The starting design is a nanobody that sits against a largely helical face of its target, an anti-sigma factor antagonist. All structures are predicted, and each effect described rests on a computed assessment of the interface, not on a measurement.

Target sequence: MSLTVHTEQRGDVVVVSVAGELDMATAPQLQDQITDLLDKGRNRLVFDLAEVSFCDSTGLSVFVRAKNSCDEAGGVVRLAAPQRGVLRILEVSGLVEVLHTYPTVEQAVAGDPTPASS

Starting nanobody: EVQLVESGGGLVQPGGSLTLSCAASGFTSDVFLTAWYRQAPGKKRELVAGILEDQGILYMDSVKGRFTISRDNAKNSVYLQMNSLRAEDTAVYYCAAKISYSEYQYYWGQGTLVTVSS

Co-folded model of the target and the binder:
Amino acid sequence: MSLTVHTEQRGDVVVVSVAGELDMATAPQLQDQITDLLDKGRNRLVFDLAEVSFCDSTGLSVFVRAKNSCDEAGGVVRLAAPQRGVLRILEVSGLVEVLHTYPTVEQAVAGDPTPASS
Amino acid sequence: EVQLVESGGGLVQPGGSLTLSCAASGFTSDVFLTAWYRQAPGKKRELVAGILEDQGILYMDSVKGRFTISRDNAKNSVYLQMNSLRAEDTAVYYCAAKISYSEYQYYWGQGTLVTVSS
């Protein structure tokens, strides 16, 4: 029932590690953390989902909103290491491609930079 | 008896515009995702644009900036405004809805053909 969020800078991305269940009760906590990162100019985010045991539509909307905000700022959002259940939802909805989902955090961190090269 | 009825498809020149409509009826539960998918000959069906239950809006990268998804709750309708159409946008477009309490249940319309050709 609780959610734990940790952040770690890895090069030009911030890895946001999420643990627990991501739903209507916990999503505001993650949203607040993302808003803080954006306010500080951190718009290149990797969400580590290895410890996320449940994610519903409210949880997925947090990632969609983060993607839209980061894209507008010239950044990127990537998802990493979703558990089987979360990955299945992303796959059947087609969100796995739109949210740029990777099997591991290492792959997500190493992923391509934003298409808008400087 | 859930129904999704698409309309608005047709033949259009490159650079042109079309508006697709999807009228929804018969739903008795909250809808998790309402989306437009498309399938071109010989290709997999792909998510084009979608609206999550809590107003998260997403687009595939190739249509971002050219297509706009919107919803009219009073009419139980979802629209896809397609601008700056290209030959590669030619496909059968499907309206789909996924029920939030049933992660494995999609409802699909019959599809509407969009052909972009001179």
């Amino acid at each position: 029932m609780s959610l734990t969020v940790h952040t770690e800078q890895r090069g030009d991305v911030v890895v946001v590690s999420v643990a627990g269940e991501l739903d209507m009760a916990t999503a505001p906590q993650l949203q607040d953390q993302i808003t803080d990162l954006l306010d500080k100019g951190r718009n290149r985010l990797v969400f580590d989902l290895a410890e996320v045991s449940f994610c519903d539509s409210t949880g997925l909307s947090v990632f969609v909103r983060a993607k839209n905000s980061c894209d507008e700022a010239g950044g990127v959002v990537r998802l990493a290491a979703p558990q089987r259940g979360v990955l299945r939802i992303l796959e059947v909805s087609g969100l796995v491609e739109v949210l740029h989902t990777y099997p591991t955090v290492e792959q997500a961190v190493a992923g391509d930079p934003t298409p808008a090269s400087s | 008896e859930v129904q999704l009825v698409e309309s608005g498809g047709g033949l259009v020149q490159p650079g042109g515009s079309l508006t697709l409509s999807c009228a929804a009826s018969g739903f008795t539960s909250d809808v998790f995702l309402t989306a437009w998918y498309r399938q071109a000959p010989g290709k997999k069906r792909e998510l084009v644009a979608g609206i999550l239950e809590d107003q998260g809006i997403l687009y595939m990268d190739s249509v971002k900036g050219r297509f706009t998804i919107s919803r009219d709750n009073a009419k139980n309708s979802v629209y896809l405004q397609m601008n700056s159409l290209r030959a590669e946008d030619t496909a059968v477009y499907y309206c789909a809805a996924k029920i939030s309490y049933s992660e494995y249940q999609y409802y699909w319309g019959q599809g509407t053909l969009v052909t972009v050709s001179s």

Numbering is sequential along each chain and follows no antibody scheme. Target residues are always labelled as such; all others are the binder's.

In CDR2, Leu52 lies against target Leu60 and Ser61, Leu58 meets target Val64, Leu95 and Val98, and Glu53 and Asp54 hydrogen bond to target Ser57 and Ser61, respectively. Phe32 of CDR1 covers target Ser57 and Leu60, while Tyr104 and Tyr106 of CDR3 reach target Arg88 and Val92. Framework residues Asp61 and Lys64 form salt bridges with target Lys67 and Asp71. This design is the first template, the running best against which a trial is compared.

## Trial 1: positions 32 and 57

Together, p.Phe32Asn and p.Ile57Glu are predicted to be deleterious. In the template, Phe32 rests on target Ser57 and Leu60, and the Ile57 backbone hydrogen bonds to target Asn68. Both hydrophobic side chains become polar, but the variant cannot be placed reliably, so its contacts are unknown.

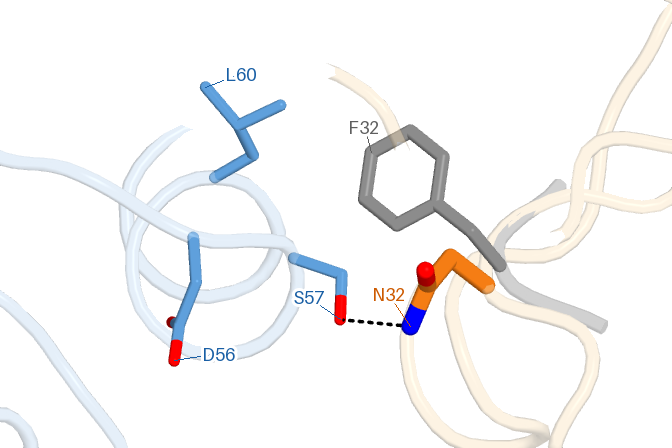
The edit p.Phe32Asn near target Asp56, Ser57 and Leu60, with the old side chain gray, the new one orange and target residues blue. Here and below, any dashes link polar atoms that lie close in one sampled model; a bond that most other predictions lack is treated as absent in the text.

## Trial 2: positions 52, 57 and 59

With p.Leu52Gly, p.Ile57Leu and p.Tyr59Leu, predicted binding is reduced. Glycine removes the side chain that meets target Leu60 and Ser61, whereas Tyr59 only grazes target Val98 in the template. Lost packing at position 52 is a plausible cause, although no dependable pose emerges and the edits cannot be separated.

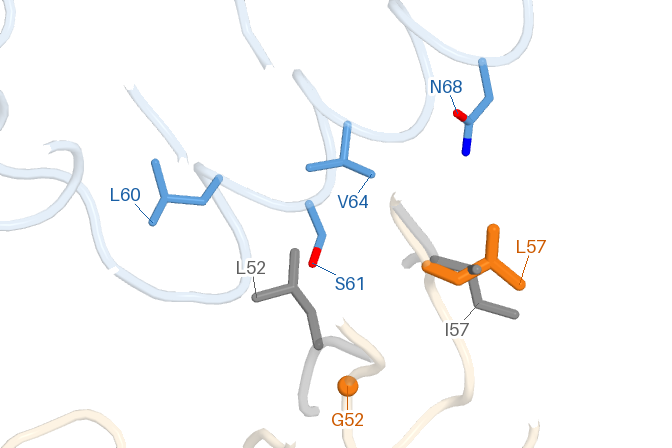
The edits p.Leu52Gly and p.Ile57Leu, laid onto the template's pose, with target Leu60, Ser61, Val64 and Asn68.

## Trial 3: position 57

The p.Ile57Arg variant is expected to be a weaker binder. Its placement on the target is uncertain. Ile57 bonds to target Asn68 through its backbone, which arginine could also do, so the contacts do not explain the result.

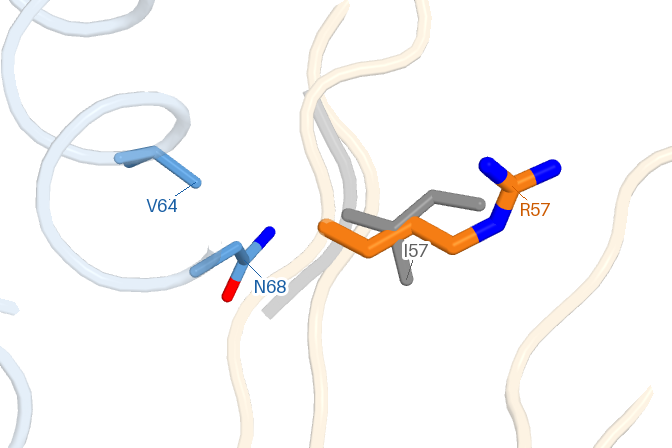
The edit p.Ile57Arg beside target Val64 and Asn68.

## Trial 4: positions 52 and 104

Combining p.Leu52Thr with p.Tyr104Gln reduces predicted binding. Threonine offers less nonpolar surface to target Leu60, and glutamine lacks the ring that lies against target Arg88. Either loss could matter, but the modelled complex is too uncertain to tell.

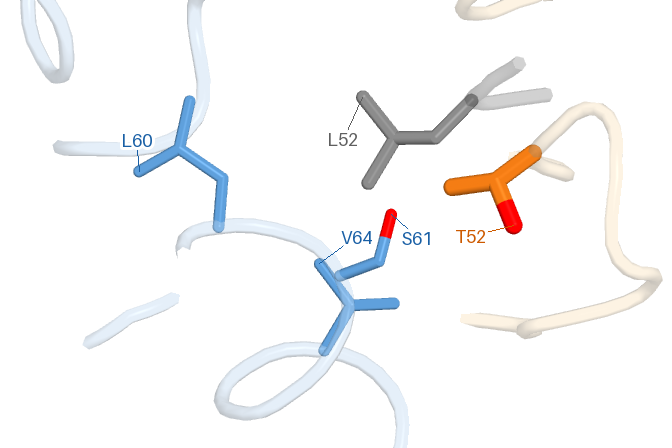
The edit p.Leu52Thr with target Leu60, Ser61 and Val64.

## Trial 5: positions 32 and 53

The pair p.Phe32Ile and p.Glu53Ala is predicted to be deleterious. Both original residues engage target Ser57, Phe32 by packing and Glu53 by a hydrogen bond that alanine cannot make. Disturbing both may loosen this part of the interface, though the variant has no reliable pose to confirm it.

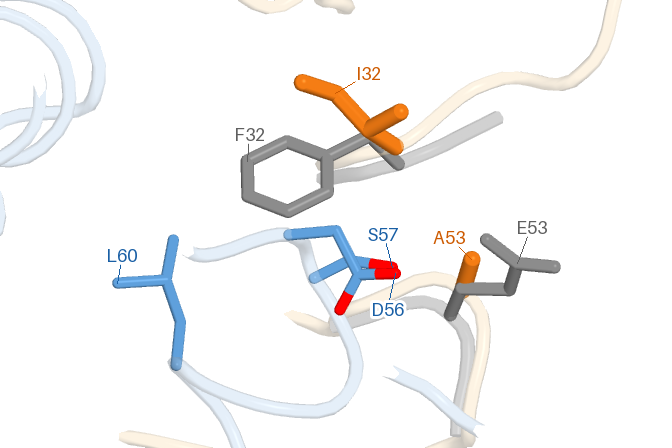
The edits p.Phe32Ile and p.Glu53Ala near target Asp56, Ser57 and Leu60.

## Trial 6: positions 52, 53 and 106

After p.Leu52Ile, p.Glu53Ala and p.Tyr106Trp, predicted binding is essentially unchanged. Ile52 keeps the leucine's contacts and adds target Val64 and Leu95. Ala53 touches target Ser57 without a hydrogen bond, and Trp106 leaves target Val92 for target Ser93.

Elsewhere, Gln55 gains a hydrogen bond to target Arg65, while Asp54, Asp61 and Tyr104 lose their links to target Ser61, Lys67 and Arg88. Gains and losses appear to cancel, and the starting design remains the template.

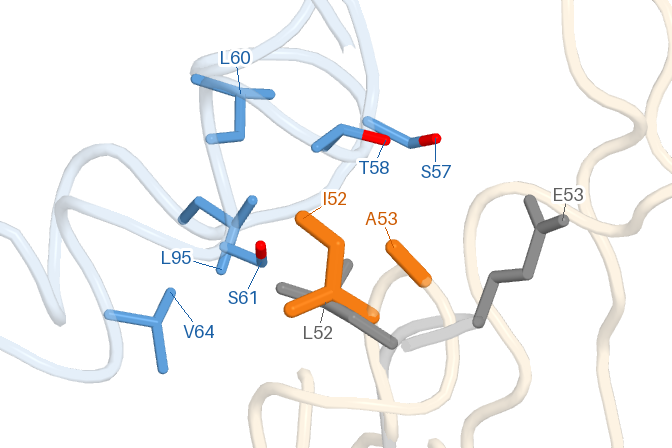
The edits p.Leu52Ile and p.Glu53Ala among target Ser57, Leu60, Ser61, Val64 and Leu95.

## Trial 7: positions 56 and 58

Introducing p.Gly56Thr and p.Leu58Phe improves predicted binding. Where glycine hardly reaches target Val64, threonine packs against it and hydrogen bonds to target Ser61 and Arg65. Phe58 brings a larger nonpolar surface to the same patch of target Val64, Leu95 and Val98. Either edit may fill the interface better.

Asp54 also gains a salt bridge to target Arg65, and Met60 and Lys98 meet target Glu97 and Val92, although Tyr37 and Asp61 lose their bonds to target Ser93 and Lys67. Both edits enter the template.

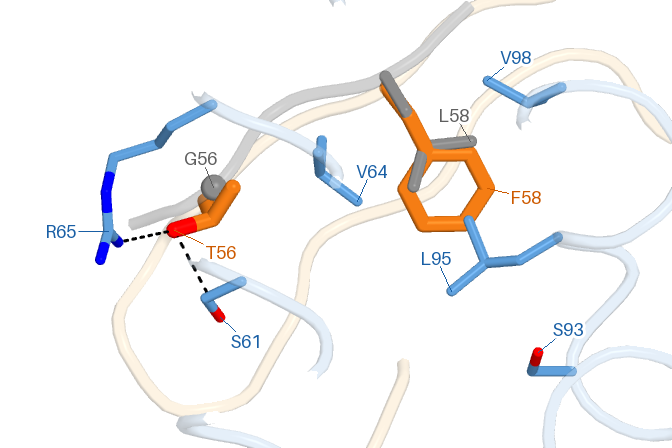
The edits p.Gly56Thr and p.Leu58Phe with target Ser61, Val64, Arg65, Leu95 and Val98.

## Trial 8: position 32

On its own, p.Phe32Ile is predicted to be beneficial. Ile32 makes no persistent target contact here, but Tyr101 now settles on target Ser57, Leu60 and Ser93. The smaller side chain may let CDR3 occupy surface that phenylalanine covered. The edit is kept; the contrast with trial 5 could reflect the retained Glu53 or the changed template.

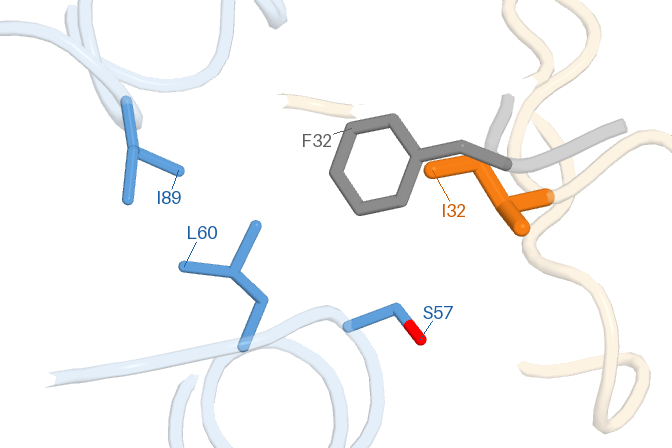
The edit p.Phe32Ile near target Ser57, Leu60 and Ile89.

## Trial 9: positions 30, 57 and 98

A variant carrying p.Asp30Arg, p.Ile57Arg and p.Lys98Tyr is expected to be a stronger binder. Position 30 has no lasting target contact before or after, and Arg57 keeps the backbone bond to target Asn68. Tyr98 lies against target Val92 and Ser93, where lysine only brushed the valine.

Glu53 and Tyr101 gain hydrogen bonds to target Ser57, Leu52 shifts from target Ser61 to target Leu60, and Tyr101 loses some packing. Added contact at position 98 may help, but no edit is isolated. All three are carried forward, including the arginine predicted to be deleterious in trial 3.

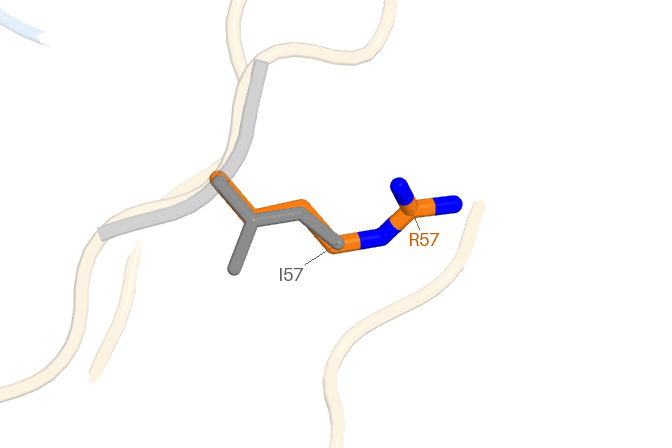
The edit p.Ile57Arg, with no target residue close enough to be drawn.

## Trial 10: positions 52 and 98

The edits p.Leu52Arg and p.Tyr98Arg are predicted to be strongly deleterious. The original side chains face target Leu60 and target Val92 and Ser93, respectively, and no trustworthy pose is found for the variant. Long, charged side chains probably suit these mostly nonpolar sites poorly.

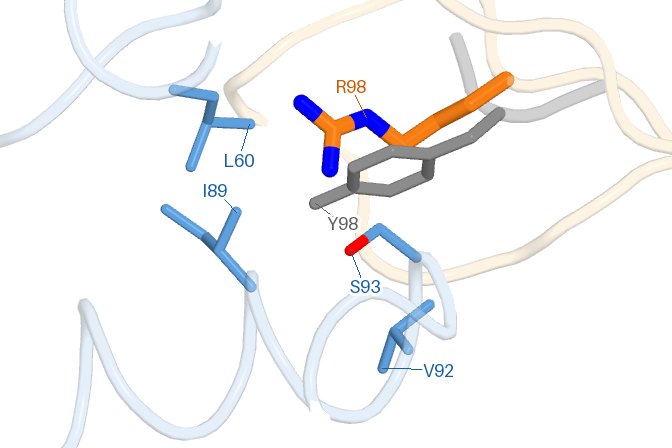
The edit p.Tyr98Arg, laid onto the template's pose, with target Leu60, Ile89, Val92 and Ser93.

## Trial 11: position 106

With p.Tyr106Pro, predicted binding is reduced. Proline loses the tyrosine's packing against target Val92, and Tyr104 lets go of the same residue. Its short ring probably cannot reach the target and may also constrain the CDR3 backbone unfavorably.

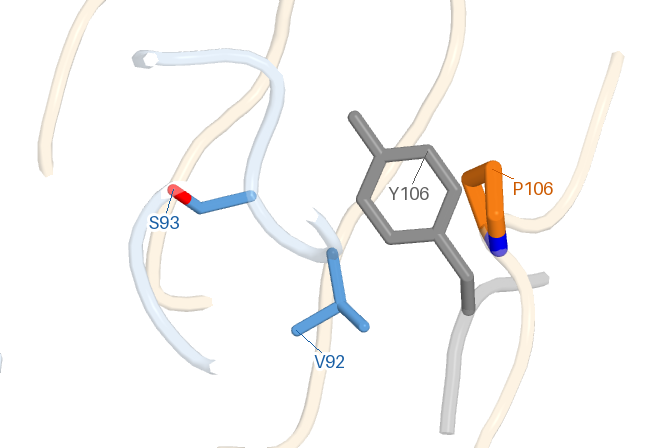
The edit p.Tyr106Pro beside target Val92 and Ser93.

## Trial 12: positions 98 and 104

Pairing p.Tyr98Phe with p.Tyr104Arg is predicted to be neutral. Phe98 retains contact with target Val92 and Ser93, suggesting that the hydroxyl is dispensable. Arg104 gives up packing against target Arg88 and Val92 and brings a like charge near that arginine. The contacts do not show why this is tolerated, and neither edit is kept.

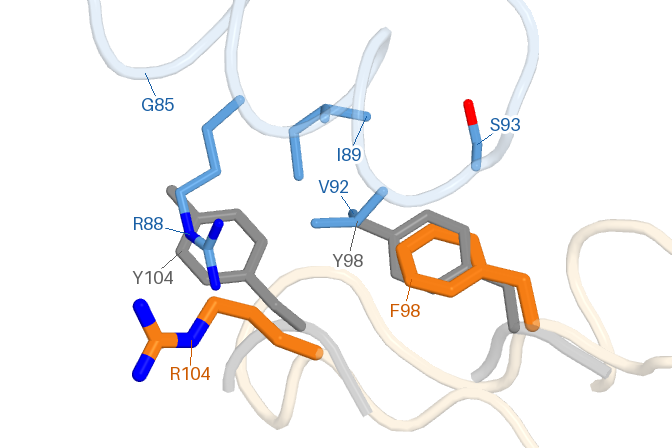
The edits p.Tyr98Phe and p.Tyr104Arg near target Arg88, Ile89, Val92 and Ser93.

## Trial 13: positions 56 and 57

The variant with p.Thr56Gln and p.Arg57Asp is expected to be a much weaker binder. Gln56 touches target Val64 and Arg65, but the hydrogen bond at this position moves from target Arg65 to target Asn68. Asp57 preserves the backbone bond to target Asn68. The longer side chain or the charge reversal may be responsible, though these modest contact changes leave the size of the loss unexplained.

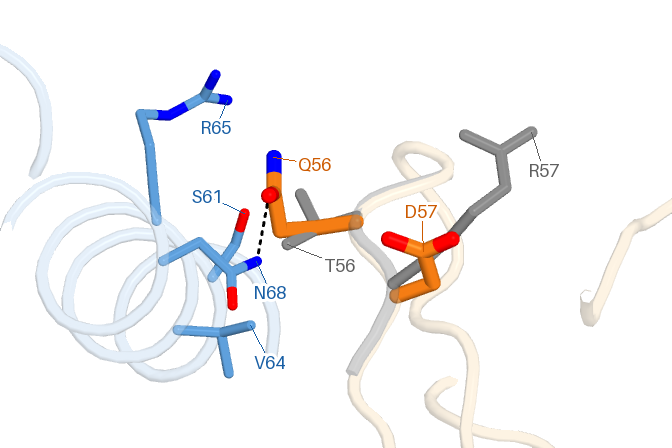
The edits p.Thr56Gln and p.Arg57Asp with target Ser61, Val64, Arg65 and Asn68.

## Trial 14: positions 32 and 54

Making p.Ile32Leu and p.Asp54Asn sharply reduces predicted binding. Leu32 lacks the contact that Ile32 makes with target Ser57 in the current template. Asn54 still hydrogen bonds to target Ser61, but its neutral amide cannot form the salt bridge with target Arg65. The missing charge is a likely contributor, although it is not tested alone.

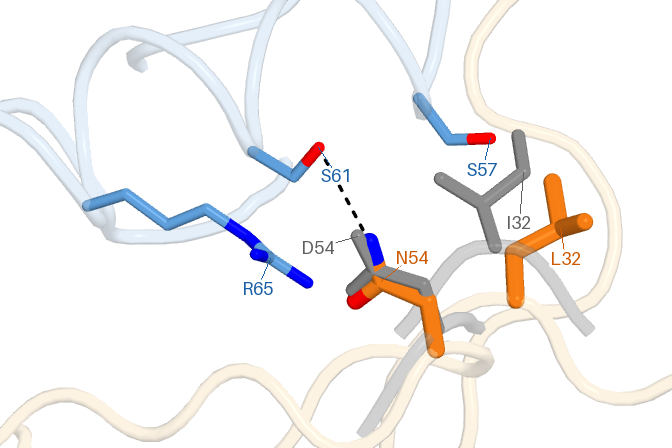
The edits p.Ile32Leu and p.Asp54Asn near target Ser57, Ser61 and Arg65.

## Trial 15: positions 98 and 106

The combination of p.Tyr98Val and p.Tyr106Lys is predicted to be beneficial. Val98 keeps contact with target Val92 but not target Ser93. Lys106 replaces ring packing with a hydrogen bond to the backbone of target Val92, while Tyr101 releases target Asp56 and Ser57. A compact hydrophobic residue and a flexible hydrogen bond donor may fit this site better than two rings. Both edits join the template.

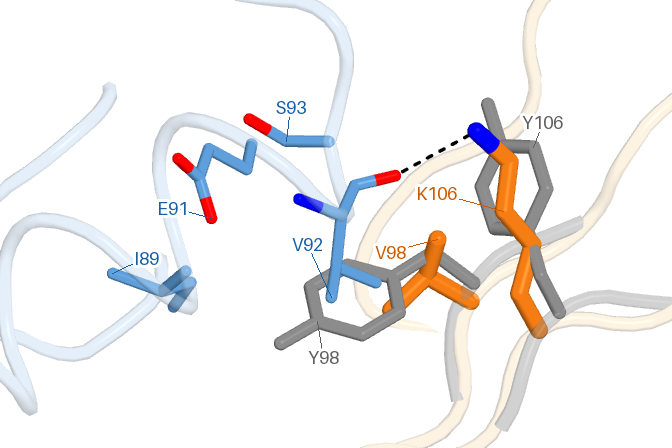
The edits p.Tyr98Val and p.Tyr106Lys with target Ile89, Glu91, Val92 and Ser93.

## Trial 16: position 56

The edit p.Thr56Trp is expected to give a weaker binder. Tryptophan leans on target Arg65 but loses threonine's hydrogen bond to it and the packing against target Val64. The salt bridge from Asp54 to target Arg65 also disappears, suggesting that the bulky ring disturbs that pairing.

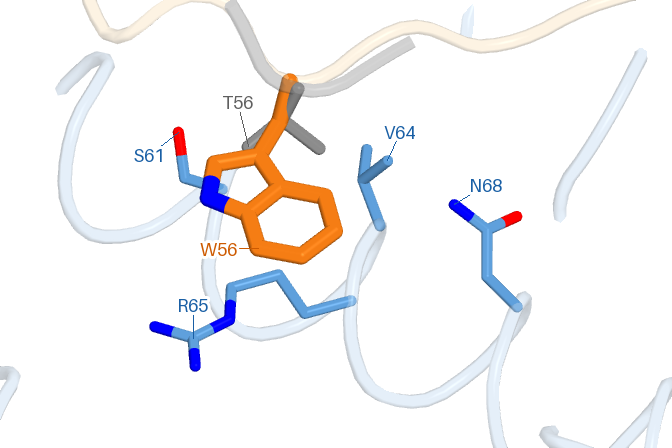
The edit p.Thr56Trp beside target Ser61, Val64, Arg65 and Asn68.

## Trial 17: positions 56 and 103

With p.Thr56Val and p.Glu103Gly, predicted binding is about the same. Valine, close to threonine in shape, contacts target Val64 and Arg65 without a hydrogen bond, so size may matter more here than the hydroxyl. Gly103 loses the backbone bond to target Arg88. Neither edit is adopted.

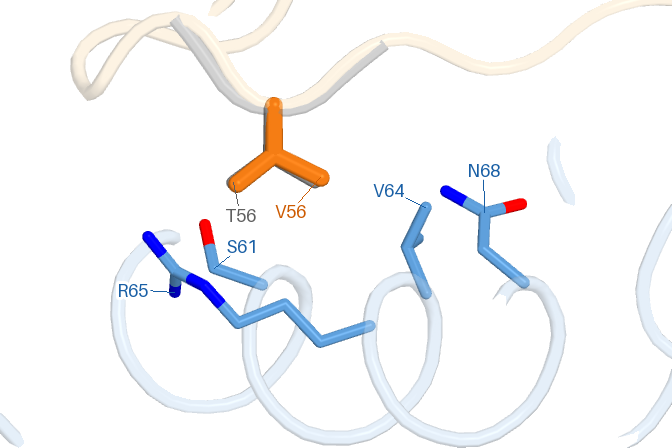
The edit p.Thr56Val with target Ser61, Val64, Arg65 and Asn68.

## The final design and what the target favors

The best design is the template from trial 15, which has a confidently modelled interface and is expected to be a far stronger binder than the start. It carries p.Asp30Arg, p.Phe32Ile, p.Gly56Thr, p.Ile57Arg, p.Leu58Phe, p.Lys98Val and p.Tyr106Lys.

Final nanobody: EVQLVESGGGLVQPGGSLTLSCAASGFTSRVILTAWYRQAPGKKRELVAGILEDQTRFYMDSVKGRFTISRDNAKNSVYLQMNSLRAEDTAVYYCAAVISYSEYQKYWGQGTLVTVSS

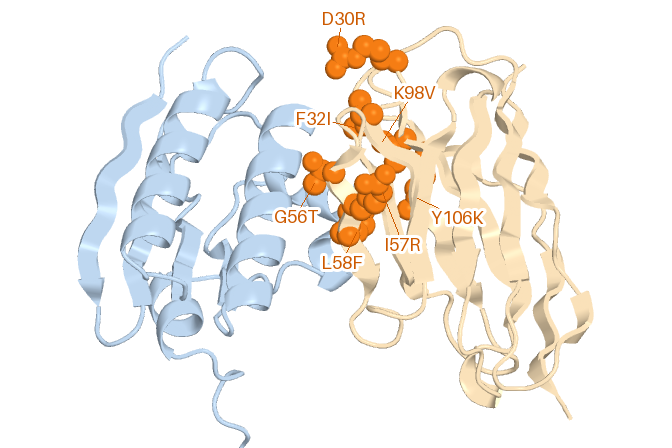
The final complex, with the target pale blue, the binder pale orange and side chains that differ from the start as orange spheres.

The predictions favor an interface centered on CDR2. They support an aliphatic residue at position 52 against target Leu60, and phenylalanine at 58 on target Val64, Leu95 and Val98, alongside a small branched residue at 56. Glu53 bonds to target Ser57, and Asp54 supplies a negative charge for target Arg65. Position 57 contacts the target through its backbone, and its side chain preference remains unclear.

Outside CDR2, the predictions favor isoleucine over phenylalanine at 32, at least with Thr56 and Phe58 present. Around target Val92 they favor a hydrophobic residue at 98 paired with a long hydrogen bond donor at 106.

They disfavor tryptophan at 56 and proline at 106. On the less direct evidence of combined edits, they also argue against small or charged residues at 52, arginine at 98, acidic residues at 57 and loss of the charge at 54.